Q: The target is an anti-anti-sigma factor from Actinomycetes: MLQSGGGAGLTLLTTVRDDALVLVTAAGEIDAASVGDFRLVLAQACGVGDKLVVDLSRVRFLSCAGLRALEEASRERPALSVVATGRLVLRAFDVSGVGDAVDVRPRLTEACAFARA

The starting binder is a nanobody (VHH): EVQVVESGGGLVQPGGSLRLSCAASGFSFGTRIIAYGWYRQAPGNQHERVAIIYSDGDTDYPDSVKGRFTISRDNAKNTGYLQMNSLKSEDTAVYYCATYVRAPGRDAVVYWGQGTQVTVSS

A model of the two together, with the target as the first chain:
Amino acid sequence: MLQSGGGAGLTLLTTVRDDALVLVTAAGEIDAASVGDFRLVLAQACGVGDKLVVDLSRVRFLSCAGLRALEEASRERPALSVVATGRLVLRAFDVSGVGDAVDVRPRLTEACAFARA
Amino acid sequence: EVQVVESGGGLVQPGGSLRLSCAASGFSFGTRIIAYGWYRQAPGNQHERVAIIYSDGDTDYPDSVKGRFTISRDNAKNTGYLQMNSLKSEDTAVYYCATYVRAPGRDAVVYWGQGTQVTVSS
Repeated sequence: MLQSGGGAGLTLLTTVRDDALVLVTAAGEIDAASVGDFRLVLAQACGVGDKLVVDLSRVRFLSCAGLRALEEASRERPALSVVATGRLVLRAFDVSGVGDAVDVRPRLTEACAFARA
Repeated sequence: EVQVVESGGGLVQPGGSLRLSCAASGFSFGTRIIAYGWYRQAPGNQHERVAIIYSDGDTDYPDSVKGRFTISRDNAKNTGYLQMNSLKSEDTAVYYCATYVRAPGRDAVVYWGQGTQVTVSS
């Protein structure tokens, strides 16, 4: 069952694992129409726990506003880690410089290990 | 589809009380609510958990509300409650209910309500 907090073209799901790790899974596009929902879900997830992973492996587009939302969340949760595999998404982190402030990993297991450390 | 609806917010004087309700429905067969959490967000502040109650009845509260807020649950009604006493202006916020829902062997999914406004003002 997916959380209905996602906007047009974006699906968001928040889960909590047995060790209190909070996982936000996103699919689709994080753009002007959906970034408000993305920001809200991230802020809520930060309230749930200290260990936060955001899985963007199924995200096809990540806007500047979406990158800022992740940067904001990382200030609240310094152990935040992002899963990203798509070429356009990885380029967005690189070009914006947000990848210097936000931990980005190619695999969920690696992101979870960072968040737990 | 799971729906979570908060009610009971409003305007109250300092020192007053409010009782919030969190009604949950639409669960898939074989799932259960393992916890209710109440969270609040005031403008300019982070989301803060103010109470959580687990299926075994265990509760937890931050120091900011301990002794003033009491969380409870009615499993027959799939409803969680937050009794807020001795309210202060600092308690002014939008209050959100989160339900933690699990099927055996799976991670818990968190479902949020839309929020209910609590305003404490003289």

Where do they meet?

A: The site spans target strand residues Thr14 to Arg17 and helix residues Ala43, Gln44, Gly47, Val48 and Glu76. Numbering is sequential along each chain, with no antibody scheme. Every structure and binding effect here is computed rather than measured.

In the binder's CDR3 loop, Ala108 and Val110 make backbone hydrogen bonds with target Val16 and Thr14, respectively. Binder Asp107 forms a salt bridge with target Arg17, and binder Tyr100 rests against target Val16 and Val48. The nanobody's framework covers the helical part with Tyr39, Gln46, His47 and Trp112.

Q: What does the binder mutation p.Val110Phe do in CDR3?

A: Predicted affinity falls sharply. Valine sits against target Thr14, whereas the phenylalanine variant cannot be placed reliably. An aromatic ring may be too bulky where the two backbones run so close together.

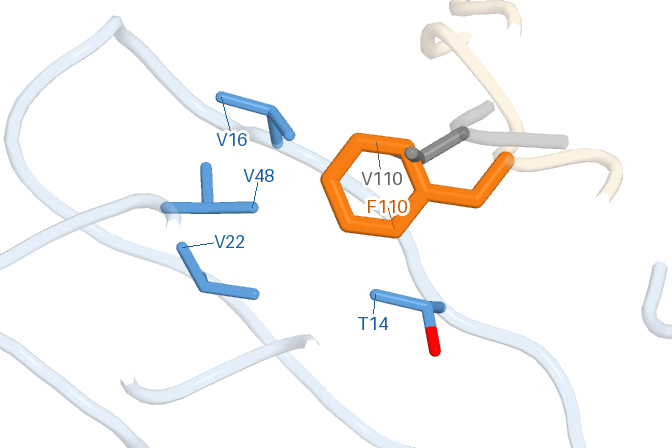
Binder p.Val110Phe, with the old side chain gray, the new one orange, and target Thr14, Val16, Val22 and Val48 blue. Only one of the repeated predictions is pictured each time, with dashes for its possible hydrogen bonds; a bond that most other predictions lack is treated as absent in the text.

Q: And p.Val110Ile?

A: Predicted affinity rises, and this becomes the running best. Isoleucine keeps the hydrogen bond and packing with target Thr14 and also reaches Val16 and Val48, although binder Tyr100 no longer touches the latter. Like valine, it branches at the beta carbon, which suits an extended backbone, and its extra carbon probably fills hydrophobic space between strand and helix.

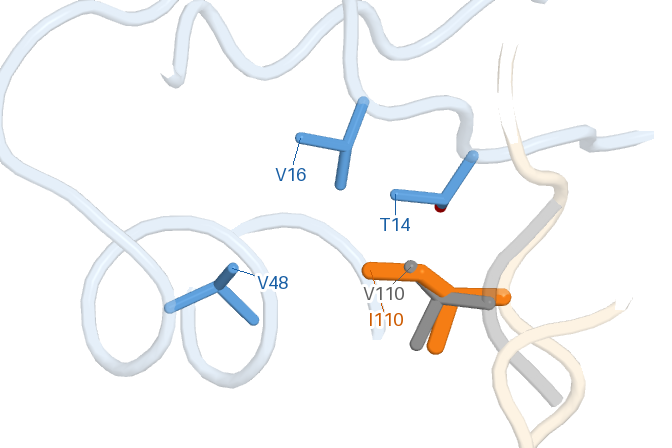
Binder p.Val110Ile with target Thr14, Val16 and Val48.

Q: What about p.Tyr100His, p.Ile110Asn and p.Tyr111Met together?

A: Predicted binding is greatly reduced against the new running best, and no dependable pose emerges. Polar asparagine seems a poor substitute for isoleucine beside two target valines. However, the other mutations replace tyrosines that touch target Val16 and graze Met1 and Gln3, so the blame cannot be assigned.

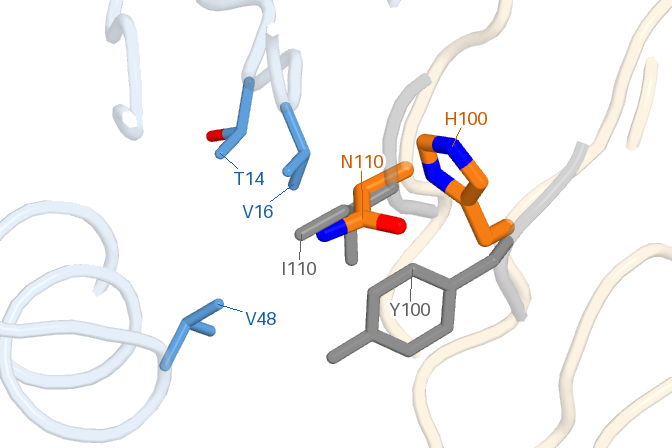
Binder p.Ile110Asn and p.Tyr100His overlaid on the earlier pose, with target Thr14, Val16 and Val48.

Q: How does p.Asp107Ile fare, also in CDR3?

A: It is predicted to impair binding severely. Aspartate pairs with target Arg17, though it also lies near the negative Asp18. Isoleucine removes both attraction and repulsion, and the binder's placement becomes uncertain, suggesting that the attraction matters more.

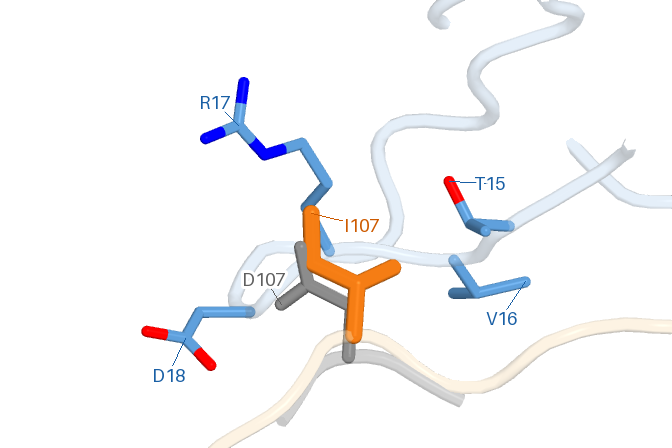
Binder p.Asp107Ile overlaid on the earlier pose, with target Thr15 through Asp18.

Q: And the smaller p.Asp107Val?

A: Predicted affinity is again far lower, with no trustworthy pose. Valine is close to aspartate in size but cannot form a salt bridge with target Arg17, which points to lost charge more than added bulk.

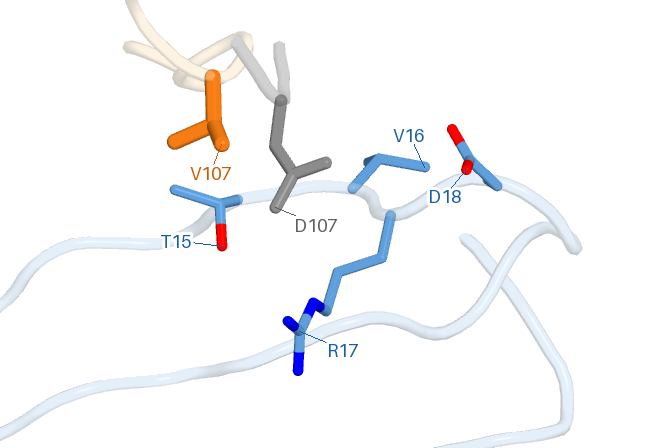
Binder p.Asp107Val overlaid on the earlier pose, with target Thr15 through Asp18.

Q: What happens with p.Ile34Val in CDR1, plus p.Ala108Pro and p.Ile110Leu?

A: They are predicted to destabilize the complex greatly, leaving its geometry unresolved. Binder Ile34 has no lasting target contact, but Ala108 and Ile110 both bond to the target strand. Proline lacks an amide hydrogen and constrains the backbone, while leucine moves the side-chain branch outward. Either could disturb that pairing.

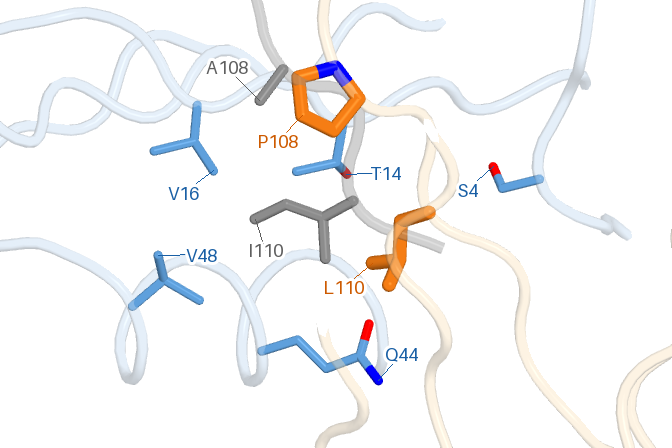
Binder p.Ile110Leu and p.Ala108Pro with target Ser4, Thr14, Val16, Gln44 and Val48.

Q: What of p.Asp107Tyr, p.Ile110Trp and p.Tyr111Leu?

A: Predicted affinity falls steeply, and the new contacts cannot be read with confidence. The variant gives up the charge facing target Arg17, puts a very large ring where isoleucine meets Val16 and Val48, and replaces the tyrosine near Gln3. Any of these may contribute.

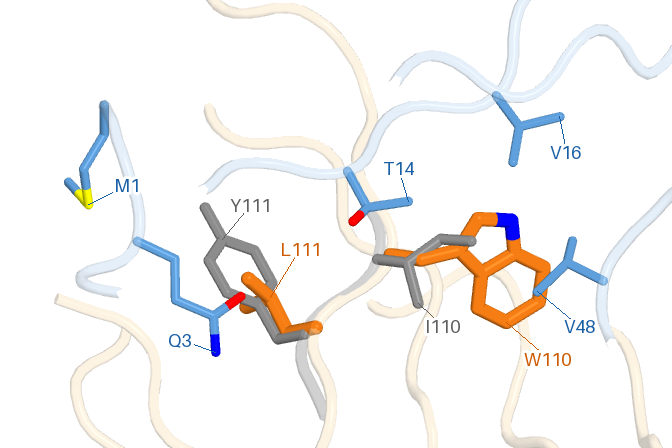
Binder p.Ile110Trp and p.Tyr111Leu overlaid on the earlier pose, with target Met1, Gln3, Thr14, Val16 and Val48.

Q: And p.Ser28Arg in CDR1, with p.Asp107Glu and p.Tyr111Asn?

A: Predicted binding is much reduced, without a reliable pose. Binder Ser28 makes no persistent contact to begin with. Glutamate keeps the negative charge but may be too long to meet target Arg17 in the same way. The tyrosine near target Gln3 also goes, so glutamate cannot be judged alone.

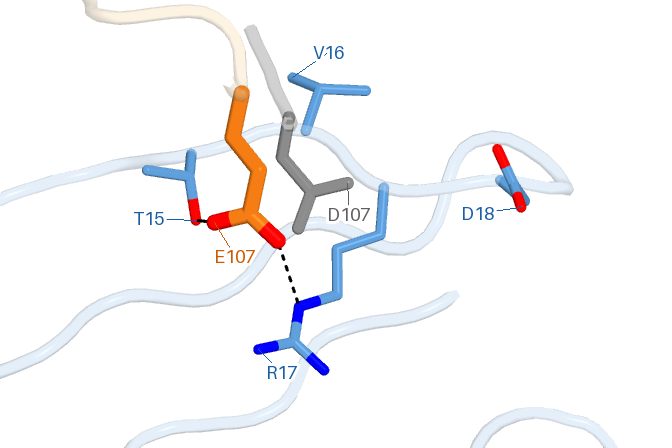
Binder p.Asp107Glu with target Thr15 through Asp18.

Q: What does p.Ile110Leu do by itself?

A: Predicted affinity is far lower. Isoleucine fits against target Thr14, Val16 and Val48, yet its isomer yields no convincing complex. Hydrophobicity alone seems insufficient: beta branching, shared by valine and isoleucine but absent from leucine and phenylalanine, is the likely requirement.

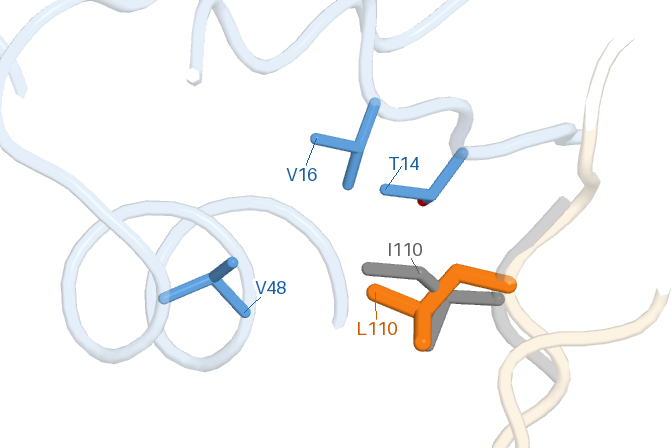
Binder p.Ile110Leu overlaid on the earlier pose, with target Thr14, Val16 and Val48.

Q: How about p.Ala108Lys?

A: It is predicted to impair binding strongly. Lysine retains the backbone hydrogen bond to target Val16 and adds packing against it, but the binder shifts and its Tyr100 loses contact with that valine. The long side chain appears to gain its contact at the expense of the existing arrangement.

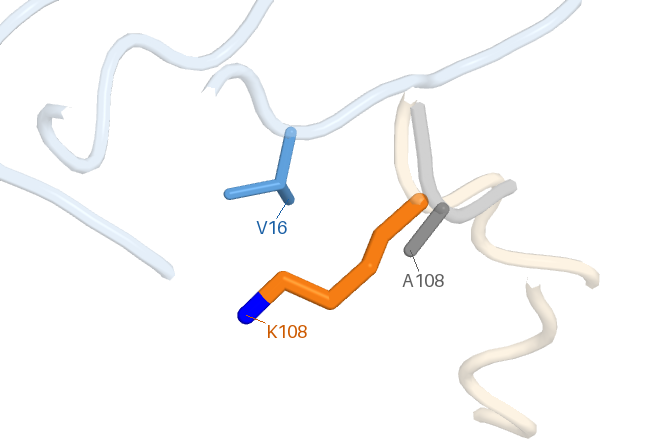
Binder p.Ala108Lys with target Val16.

Q: What follows from p.Tyr111Thr, at the end of CDR3?

A: Predicted affinity falls a long way, and the pose becomes uncertain. The tyrosine only brushes target Met1 and Gln3, so its contacts do not explain a loss this large. It may help support the loop's shape.

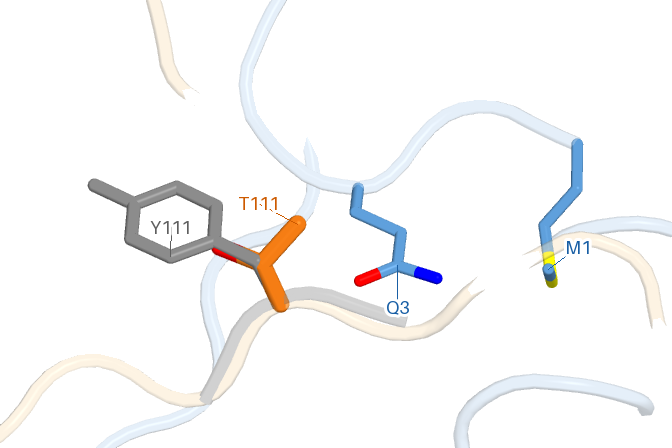
Binder p.Tyr111Thr with target Met1 and Gln3.

Q: And p.Tyr111Met?

A: Predicted binding is reduced, though less than with threonine. Methionine still grazes target Gln3 but no longer reaches Met1. A long side chain may stand in for part of the ring's bulk better than a short one does.

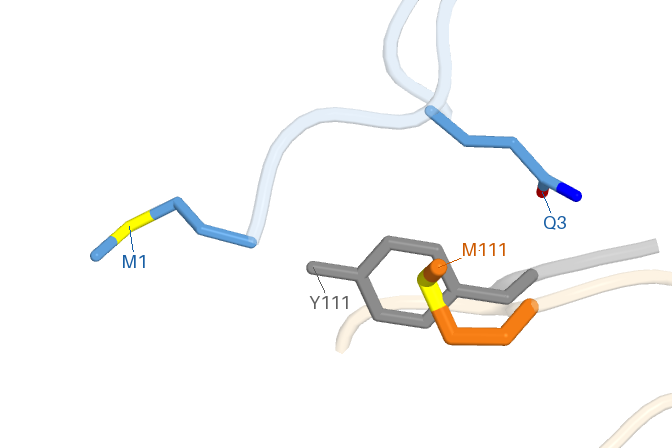
Binder p.Tyr111Met with target Met1 and Gln3.

Q: What about p.Phe29Ser and p.Tyr36Phe in CDR1, with p.Arg102Lys in CDR3?

A: Predicted binding is improved, and all three join Ile110 in the running best. They remove an aromatic ring, drop a hydroxyl and exchange one positive side chain for another. None of these positions touches the target consistently, before or after, so contacts do not explain the gain and no single mutation can take the credit.

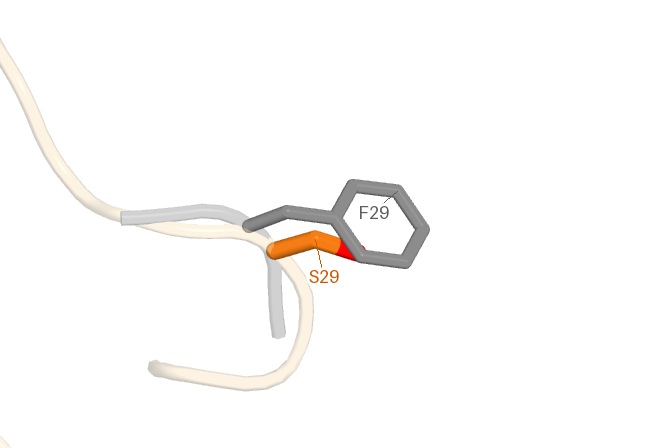
Binder p.Phe29Ser, with no target residue close enough to draw.

Q: On that background, what does p.Ala108Trp do?

A: It is predicted to destabilize the complex greatly. The backbone bond to target Val16 survives, and binder Tyr96, Arg106 and Asp107 gain contacts with target Leu40, Asp18 and Thr15, respectively. However, binder Tyr100 leaves target Val16, and binder Val109 leaves target Thr15. The ring seems to force a rearrangement whose new contacts do not repay those lost.

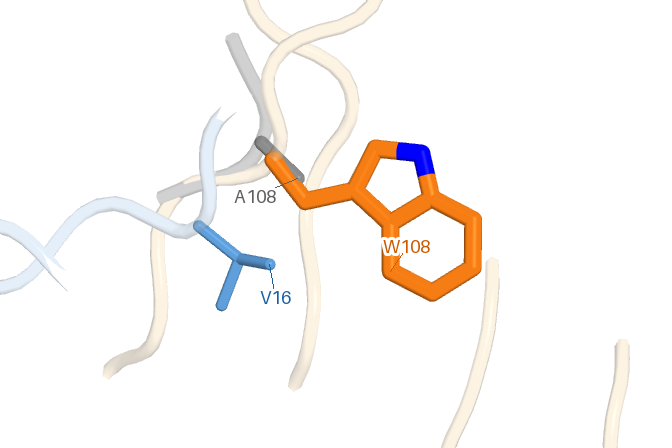
Binder p.Ala108Trp with target Val16.

Q: And p.Tyr100Ile, earlier in CDR3?

A: Predicted affinity is lower. Tyrosine leans on target Val16, whereas isoleucine holds no stable contact with the target. It is hydrophobic but probably too short to span the gap.

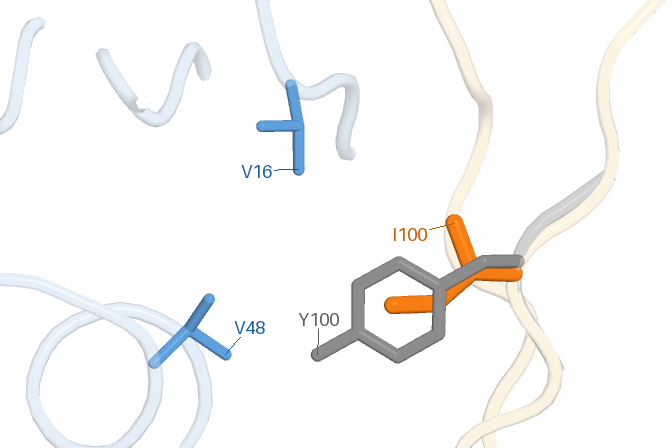
Binder p.Tyr100Ile with target Val16 and Val48.

Q: How does p.Tyr54Lys fare in CDR2?

A: Predicted affinity is higher, and the mutation is carried into the running best. A flexible, positive side chain replaces an aromatic one, but neither steadily touches the target, so the contacts offer no explanation.

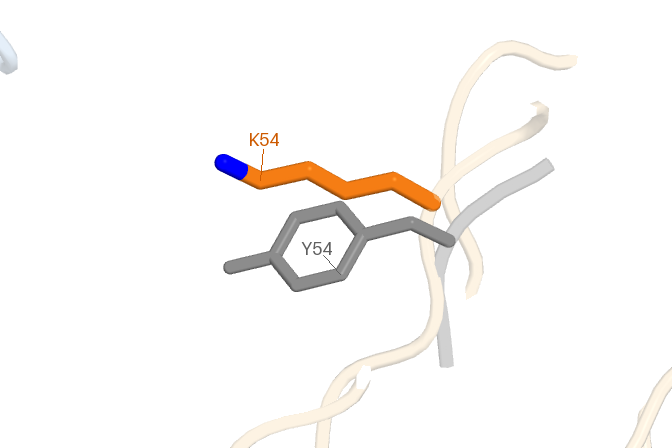
Binder p.Tyr54Lys, with no target residue close enough to draw.

Q: What about p.Asp107Tyr, p.Ala108His and p.Ile110Asn together?

A: Predicted binding is drastically reduced, and the binder has no well-defined placement. The charge pairing with target Arg17 disappears, a ring replaces the small alanine beside Val16, and a polar amide replaces the isoleucine against Val16 and Val48. Each is plausibly harmful, but their effects cannot be separated.

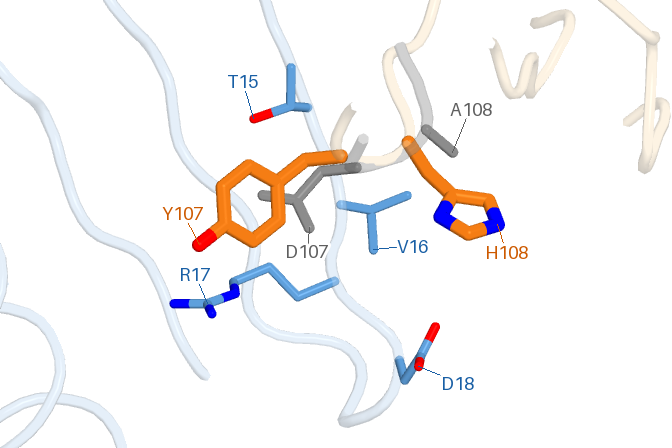
Binder p.Asp107Tyr and p.Ala108His overlaid on the earlier pose, with target Thr15 through Asp18.

Q: And p.Ala108Arg?

A: Predicted affinity falls. Arginine preserves the backbone bond and lies against target Val16, but binder Tyr100 loses its hold there, just as with lysine and tryptophan. That shared loss suggests that large residues at 108 disturb the neighboring packing, though it does not explain why arginine costs less.

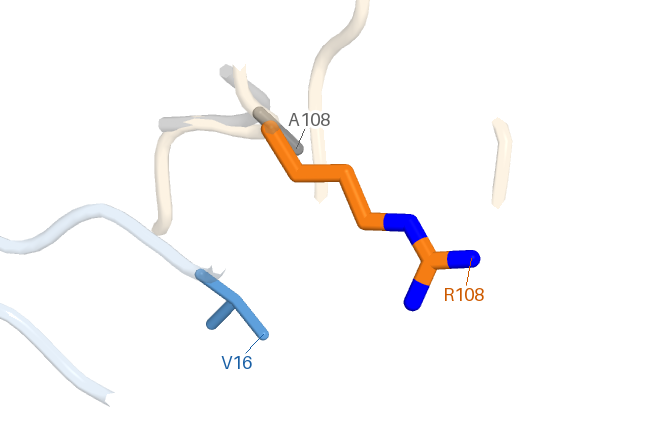
Binder p.Ala108Arg with target Val16.

Q: Which design is best overall?

A: The one carrying p.Phe29Ser, p.Tyr36Phe, p.Tyr54Lys, p.Arg102Lys and p.Val110Ile. Its predicted affinity is far higher than the starting design's, and its interface is modelled with confidence. Its sequence is: EVQVVESGGGLVQPGGSLRLSCAASGFSSGTRIIAFGWYRQAPGNQHERVAIIKSDGDTDYPDSVKGRFTISRDNAKNTGYLQMNSLKSEDTAVYYCATYVKAPGRDAVIYWGQGTQVTVSS

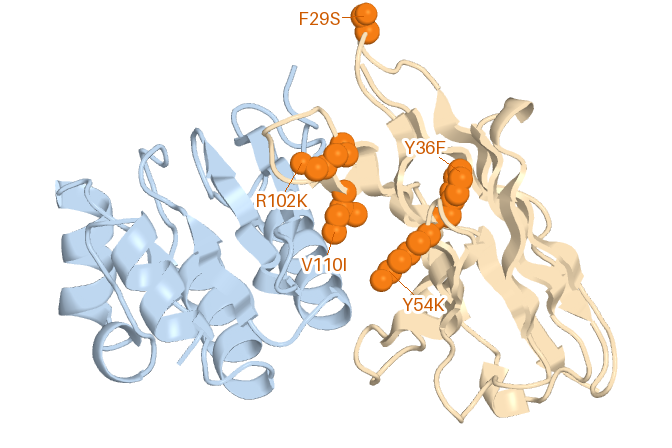
The final complex, with the target pale blue, the binder pale orange and side chains that differ from the start as orange spheres.

Q: What does this target want from a binder?

A: The predictions favor a CDR3 that pairs backbone to backbone with target Thr14 and Val16. On the binder, they favor a beta-branched hydrophobic residue at 110, preferably isoleucine, a small alanine at 108, and aspartate at 107 facing target Arg17. Tyrosine is preferred at 100, reaching target Val16, and at 111, beside target Gln3.

Binder Val109 against target Leu13 and Thr15, and framework Tyr39, Gln46, His47 and Trp112 against the helices, complete the modelled interface, though no variant tests them. Mutations outside the contact surface can also raise predicted affinity.

The predictions argue against hydrophobic replacements at 107, large side chains at 108, leucine or aromatic rings at 110, and giving up either tyrosine. They also suggest that a new contact helps most when the pairing along the target strand, and Tyr100's hold on it, stay undisturbed.